The site on this MarR family winged helix-turn-helix transcriptional regulator from Bacillales is largely helical and largely greasy, lined with methionines, leucines and aromatic rings. Serines, tyrosine hydroxyls and charged groups interrupt it, so a binder has to cover the hydrocarbon without stranding those polar atoms. Every structure and binding outcome here is a computational prediction, not a measurement.

The target sequence: MNRREELYSVMSDYVAKLVVGYAKMNELSSSQLYILKVLGTKGDKNCSELAKLLDVSLPAVTSLVNKLVKKGYVRRHTPENNRRVVMLQISQPGLEMLRQSDARFAEIMDEMLQDFPEEELDVLLGYYKRMNGNMKIKQMQD

The starting design, a 69-residue minibinder: DDDDDDDDDDDDDIMLGLYAFFAYAERKLEELLDRLANAETEEEEEEVEKELKTFLIKASVRFFSLFLQ

The two are predicted to dock like this:
């Protein structure tokens, strides 16, 4: 019996539920919401740039973007200084959708923690801080 | 000038990272579940299940890394 493997199993189940739960609370897919967040915070991008950021194929990004444009969350435009490039810009409805998505994320986090007494939250925080210090988690982002 | 009012800069980077995490994790989870549903042999099924378990463990570590920053 391996307690570390049991812990990893519980953590894995927790992450799977988190991902599914977040997806269910949003009208748009998580990839579409990430596109909106990028356009809203990093400025206009073309599909090639978004494909690199999402680590997906250009056709996949184009499909995601087409749906965002059809729903009115993103606009296409061509810059005057480079009319061969189609840039993507978040719209005002897209900015509002992004604000709603930020709020839903906060609600998910609050829901996950809302039934914990303060002393249990303190213990949980201590465990996460210890795991983070032990695991050098930044190396896992590649 | 970077007092308590500017603590949100770290939150913006964390939020962008969390959006990226959910985009990647949702897509990867859907891919693995689709491959599992389409597995034609027990060997293929076992290999996909191993990949799914490994992915979920790595995703758990990545999520907590982003959340605890």
């Amino acid at each position: 019996m391996n307690r570390r493997e049991e812990l990893y199993s519980v953590m894995s189940d927790y992450v799977a539920k988190l991902v599914v739960g977040y997806a269910k609370m949003n009208e748009l897919s998580s990839s579409q919401l990430y596109i909106l967040k990028v356009l809203g915070t990093k400025g206009d991008k073309n599909c090639s740039e978004l494909a690199k950021l999402l680590d997906v194929s250009l056709p996949a990004v184009t499909s995601l973007v087409n749906k965002l444009v059809k729903k009115g969350y993103v606009r296409r435009h061509t810059p005057e200084n480079n009319r061969r490039v189609v840039m993507l810009q978040i719209s005002q409805p897209g900015l509002e959708m992004l604000r709603q998505s930020d709020a839903r994320f906060a609600e998910i986090m609050d829901e996950m923690l809302q039934d914990f007494p303060e002393e249990e939250l303190d213990v949980l925080l201590g465990y996460y801080k210890r795991m983070n210090g032990n695991m050098k988690i930044k190396q896992m982002q590649d | 000038d970077d007092d308590d009012d500017d603590d949100d800069d770290d939150d913006d980077d964390i939020m962008l990272g969390l959006y990226a995490f959910f985009a990647y994790a949702e897509r990867k989870l859907e891919e693995l579940l689709d491959r599992l549903a389409n597995a034609e042999t027990e060997e293929e099924e076992e290999e996909v299940e191993k990949e799914l378990k490994t992915f979920l463990i790595k995703a758990s570590v990545r999520f907590f890394s982003l959340f605890l920053q």

The binder presents two helices. On the first, Tyr19 hydrogen-bonds to the target's Ser101 and Asp102, and Glu26 to its Ser30. The second runs past the target's Met11, Val15, Met109 and Tyr128. Substitutions always refer to the binder, and each variant is compared with the baseline, the best design so far.

We begin with L29Y, S60V and F64I. Leu29 grazes the target's Val19 and Val20, Ser60 lies against its Met11 and Val15, and Phe64 against its Tyr14 and Tyr128. Together the substitutions weaken predicted affinity and are dropped. Tyr29 reaches the target's Ala16, Val60 keeps the serine's partners, and Ile64 holds Tyr128 but loses Tyr14. Two β-branched residues may sit awkwardly in this helix, but no single substitution can be blamed.

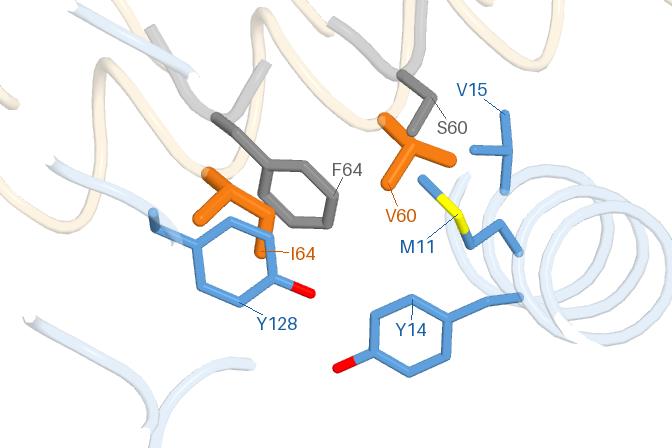
S60V and F64I beside the target's Met11, Tyr14, Val15 and Tyr128, with old side chains gray, new ones orange and target residues blue. In every panel, a dashed line is a polar contact in that particular model; the text goes by what most predictions agree on, which may be fewer bonds.

F64M alone replaces the same ring between the target's Tyr14 and Tyr128. Predicted affinity turns out higher, and this becomes the baseline. Met64 keeps Tyr128, while the binder's Leu18 and Phe63 gain the target's Met109 and Met112, respectively. The Tyr14 contact is lost again, so it appears dispensable here. A flexible, unbranched chain probably lets its neighbors settle closer.

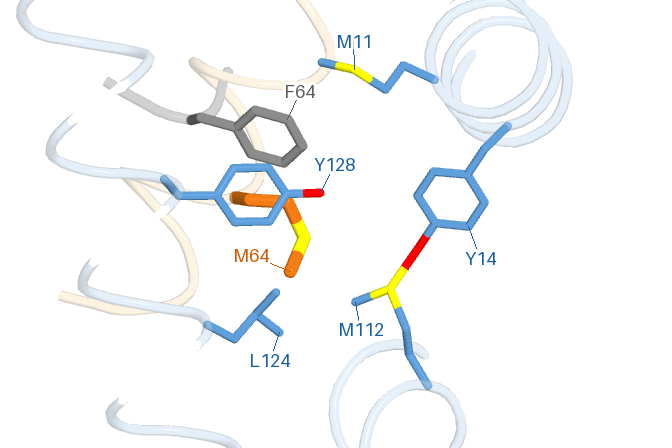
F64M with the target's Met11, Tyr14, Met112, Leu124 and Tyr128.

Next come L18P, K53R and R62E. Leu18 rests on the target's Phe105 and Met109, Lys53 brushes its Ser12, and Arg62 has no stable partner. The variant shows reduced binding in the model and is set aside. Pro18 keeps only Phe105, which the binder's Met15 loses; Arg53 makes glancing contacts and Glu62 no lasting ones. Proline, lacking the amide hydrogen a helix needs, is the likeliest cause.

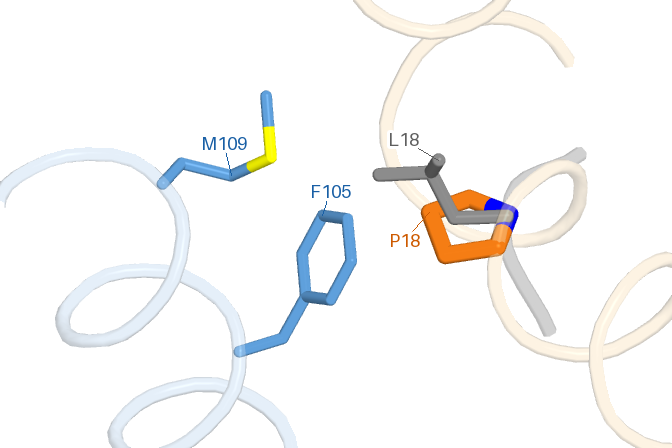
L18P with the target's Phe105 and Met109.

K58R changes a lysine lying against the target's Gln139. It seems not to matter for predicted binding, so the lysine stays. Arg58 finds no steady partner, suggesting that the Gln139 contact contributes little.

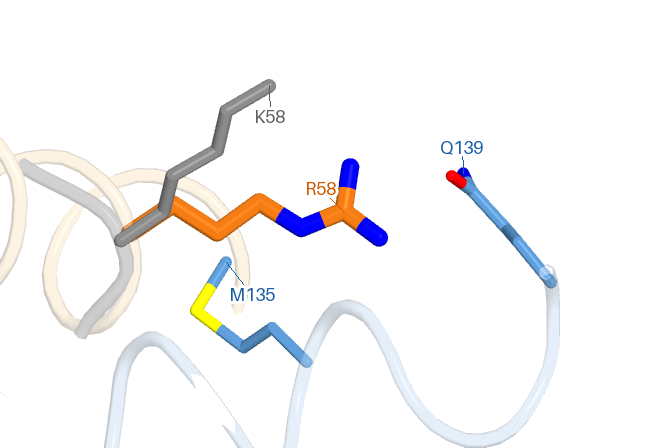
K58R with the target's Met135 and Gln139.

L16I alters a leucine touching the target's Tyr34, Lys37, Val38 and Lys42. It leaves predicted affinity about as it is and is not kept. Ile16 retains only the lysines, so this patch apparently tolerates a looser fit.

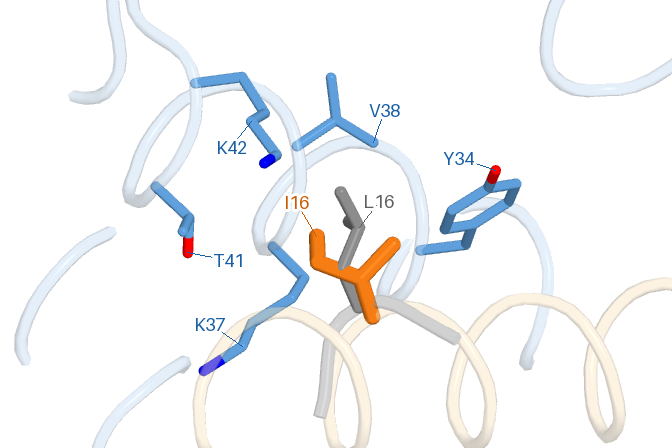
L16I with the target's Tyr34, Lys37, Val38, Thr41 and Lys42.

A25V enlarges an alanine facing the target's Val19. Computed affinity turns out lower, and the alanine remains. Val25 still meets Val19, and the small shifts elsewhere do not clearly explain the loss. Crowding or valine's poorer helix propensity could be responsible.

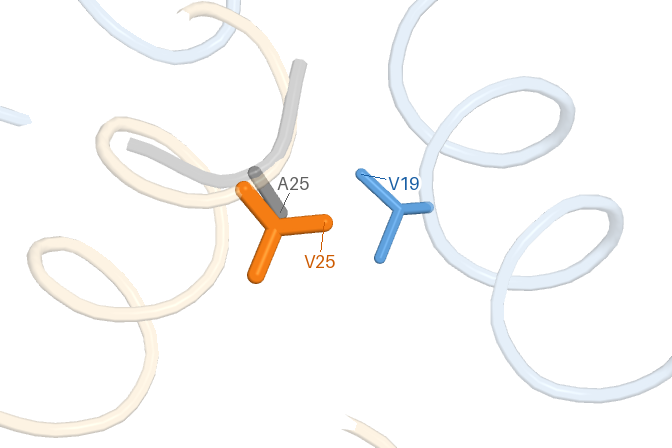
A25V with the target's Val19.

S65T adds a methyl to a serine that skims the target's Tyr128 and Asn132. The variant shows essentially unchanged modelled binding and is not adopted. Thr65 also brushes the target's Leu125 and Lys129, probably too lightly to count. The binder's Leu18 loses the target's Met109 without evident cost.

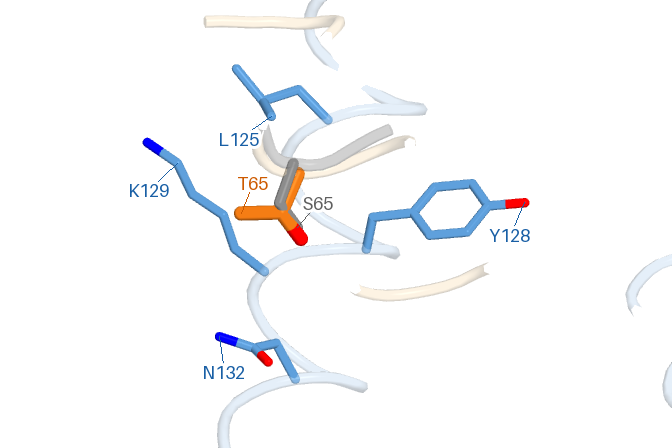
S65T with the target's Leu125, Tyr128, Lys129 and Asn132.

I57V, S60N and F67A arrive together. Ile57 touches the target's Tyr8, Ser60 its Met11 and Val15, and Phe67 its Met109, Met112 and Leu113. The set seems to help predicted binding, and all three enter the baseline. Asn60 keeps the serine's contacts and adds hydrogen bonds to the target's Met11 backbone and Tyr128. Val57 retains Tyr8 and Ala67 only Met109, while the binder's Val61 gains Tyr128 and its Leu68 takes over Leu113. An amide satisfying polar atoms amid greasy surroundings is an attractive explanation, though the smaller side chains may also help the helix seat.

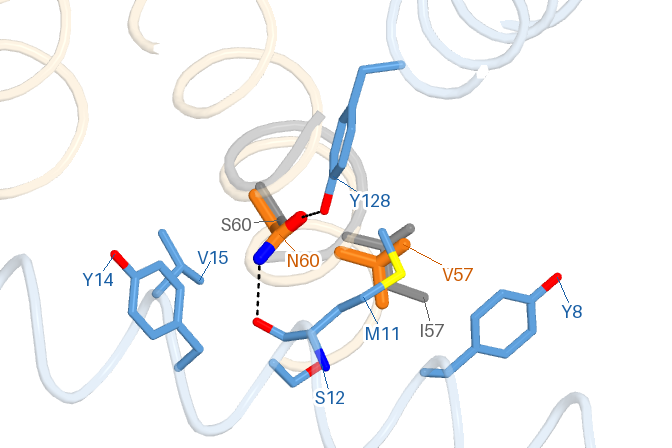
S60N and I57V with the target's Tyr8, Met11, Ser12, Tyr14, Val15 and Tyr128.

A20L puts a larger residue where alanine meets the target's Tyr34. It weakens predicted affinity and is discarded. Leu20 additionally reaches the target's Leu54, and the binder's acidic tail gains contacts, but its Tyr19 loses packing against the target's Ser101 and its Ala23 leaves Tyr34. The bulk plausibly props the helix away from the surface.

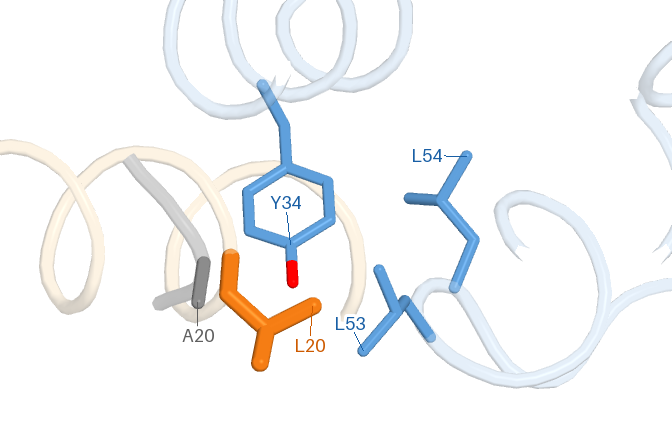
A20L with the target's Tyr34, Leu53 and Leu54.

Y24H, K53F and S65T involve a tyrosine with no steady partner, a lysine grazing the target's Ser12, and a serine grazing its Tyr128 and Asn132. Predicted affinity comes out about the same, so the baseline stands. Phe53 settles against the target's Tyr8 and Ser12, while His24 stays free and Thr65 marginal. Extra packing at this rim seems to buy little.

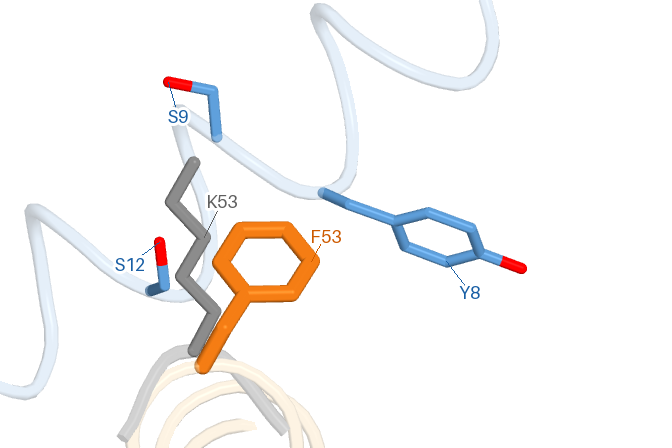
K53F with the target's Tyr8, Ser9 and Ser12.

A23V, L29I and L56I each introduce a β-branch. Ala23 sits against the target's Ser31 and Tyr34, Leu29 against its Val19, and Leu56 against its Ser12, Val15 and Ala16. The variant shows greatly reduced predicted binding and is dropped. Val23 trades Ser31 for Ser30, Ile29 keeps Val19, and Ile56 shifts toward Tyr8 and Met11. The binder's Glu26 loses its packing on the target's Ser30 and its hydrogen bond to that backbone. Val23 may be intruding there, though its effect is not isolated.

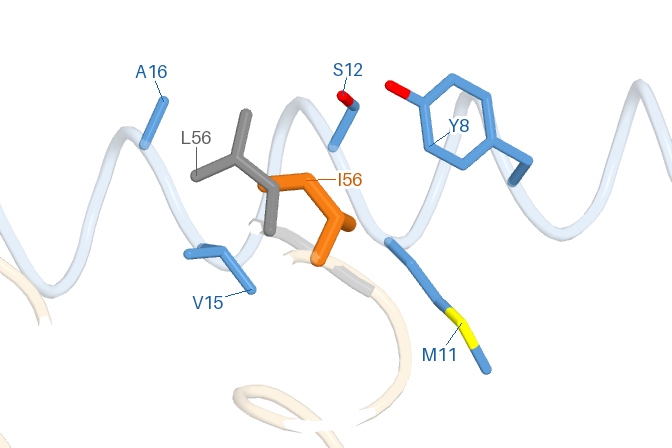
L56I with the target's Tyr8, Met11, Ser12, Val15 and Ala16.

Then come E26P, K58M and V61F. Glu26 hydrogen-bonds to both backbone and side chain of the target's Ser30, Lys58 now touches its Met135, and Val61 nestles among its Tyr128, Met131, Asn132 and Met135. The combination seems to hurt predicted binding badly and is not kept. Pro26 abandons Ser30 for the target's Val19, Met58 keeps Met135, and Phe61 exchanges Asn132 for Met11. Lost hydrogen bonds and a mid-helix proline could account for this, though the ring may also crowd its pocket.

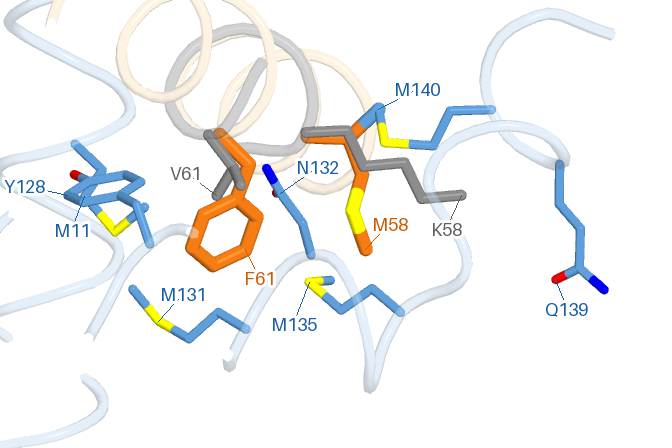
V61F and K58M with the target's Met11, Tyr128, Met131, Asn132 and Met135.

R27M replaces an arginine that hydrogen-bonds to the target's Leu54 backbone and leans on its Val56. Predicted affinity is left much as it is, and the arginine stays. Met27 preserves only the Val56 contact, so the hydrogen bond appears optional.

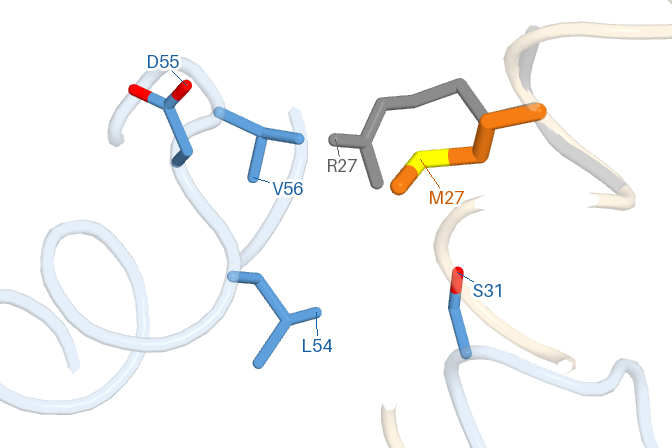
R27M with the target's Ser31, Leu54, Asp55 and Val56.

D7G, D9A and L33M change two tail residues and one in the first helix, none in steady contact. Computed affinity turns out effectively unchanged, and none is retained. The replacements also stay clear of the target, which probably explains the indifference.

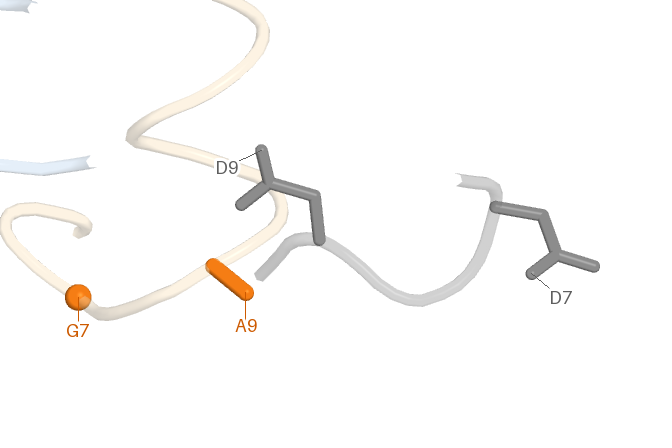
D9A and D7G, with the old binder laid onto the new pose and no target residue close enough to draw.

Y19F, N60Y and A67S are tried together. Tyr19 lies among the target's Leu33, Tyr34, Lys37, Leu98 and Phe105 while hydrogen-bonding to Ser101 and Asp102. Asn60 bridges the target's Met11 backbone and Tyr128, and Ala67 touches its Met109. The variant shows reduced binding in the prediction and is set aside. Phe19 keeps the packing but none of the hydrogen bonds. Tyr60 still bonds to Tyr128 and adds a Tyr14 contact but loses the backbone bond, and Ser67 stays on Met109. The missing polar links are a reasonable suspect, though their shares cannot be separated.

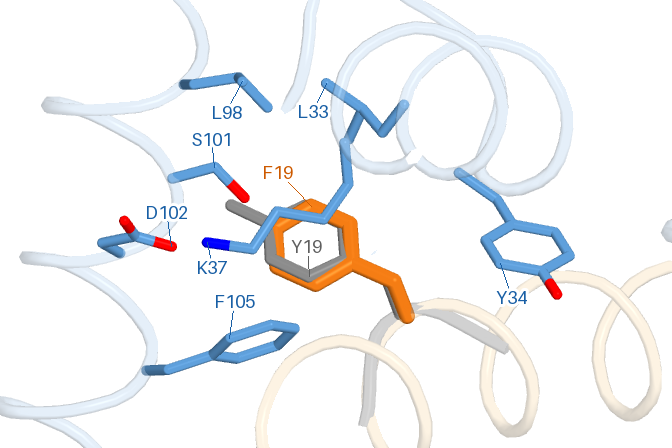
Y19F with the target's Leu33, Tyr34, Lys37, Leu98, Ser101, Asp102 and Phe105.

E31R reverses the charge of a residue with no steady partner. It appears to make no difference to predicted binding and is not adopted. Arg31 likewise stays off the target, presumably facing solvent.

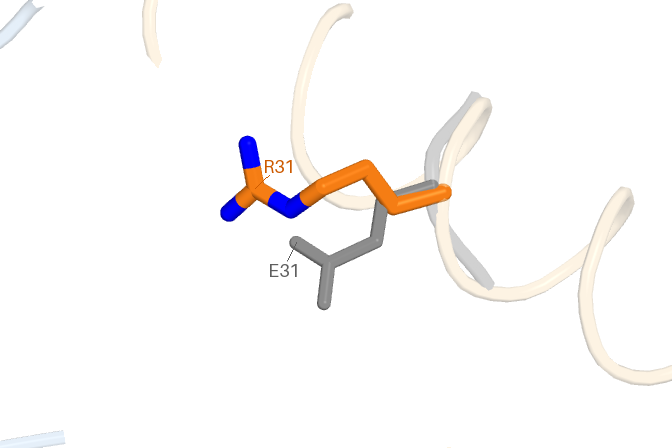
E31R, with no target residue close enough to draw.

Y24H, now alone, replaces the unengaged tyrosine. Expected affinity stays about where it is, as does the baseline. His24 touches the target's Met140 this time, apparently too incidentally to matter.

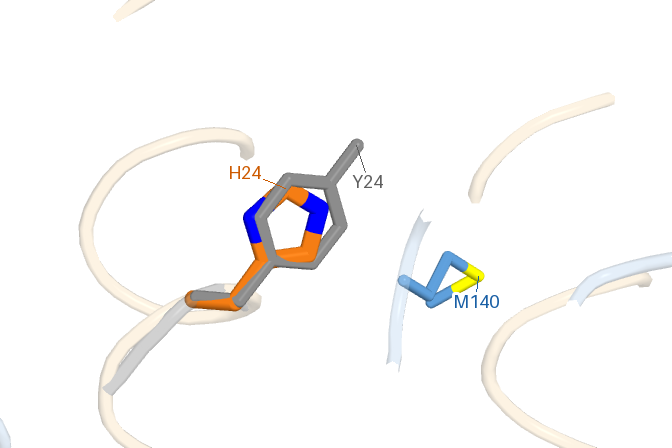
Y24H with the target's Met140.

F22K, F63A and S65A affect both helices. Phe22 packs among the target's Leu18, Val19, Tyr22 and Phe105, Phe63 among its Tyr14, Leu18, Met109 and Met112, and Ser65 skims its Tyr128 and Asn132. Predicted affinity turns out far lower, and the variant is dropped. Lys22 keeps only Tyr22, Ala63 has no lasting contact, and the binder's Met15 loses the target's Asp102 and Phe105, although Ala65 sits closer to the serine's partners. Removing both rings and bringing a charge to a greasy patch probably undoes the hydrophobic core.

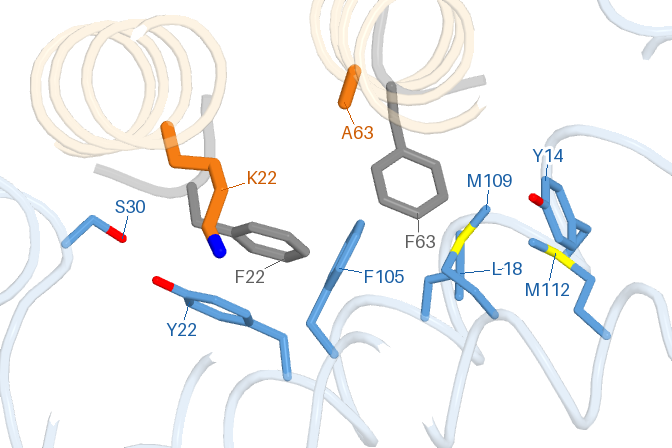
F22K and F63A with the target's Tyr14, Leu18, Tyr22, Phe105, Met109 and Met112.

The best design overall carries I57V, S60N, F64M and F67A. It is predicted to bind better than the start, with a confidently modelled interface.

Its sequence: DDDDDDDDDDDDDIMLGLYAFFAYAERKLEELLDRLANAETEEEEEEVEKELKTFLVKANVRFMSLALQ

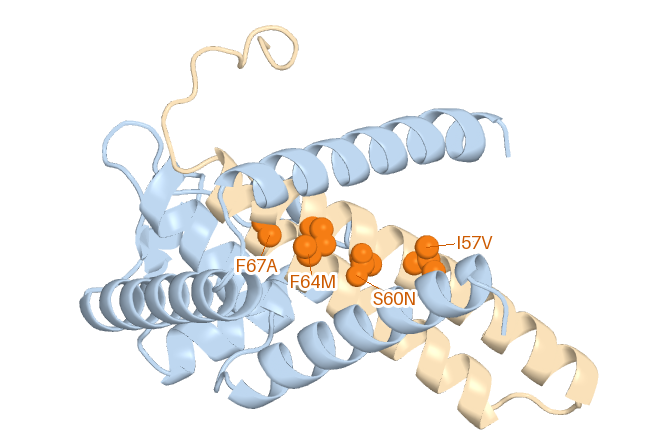
The final complex, with the target pale blue, the binder pale orange and side chains that differ from the start as orange spheres.

For this target, the predictions favor a hydrophobic core pinned by well-placed hydrogen bonds. The binder's Phe22 and Phe63 cover the patch around the target's Leu18, Phe105 and Met109. Its Tyr19 supplies a hydroxyl for the target's Ser101 and Asp102, its Glu26 engages Ser30, and its compact Asn60 links the Met11 backbone to Tyr128. These assignments rest on combined substitutions, whereas flexible methionine at binder position 64 is favored on its own evidence. The best design also has modest side chains at 57, 61 and 67, with Leu68 covering the target's Leu113, Leu124 and Leu125.

The models favor keeping alanine at binder positions 20 and 25, and probably 23, where the helix runs close to the target. They argue against helical prolines, added bulk or branching at those close approaches, and stripping away the core rings or anchoring hydrogen bonds. Binder positions 16, 24, 27, 31, 58 and 65 tolerate the single substitutions tried, but offer no predicted gain.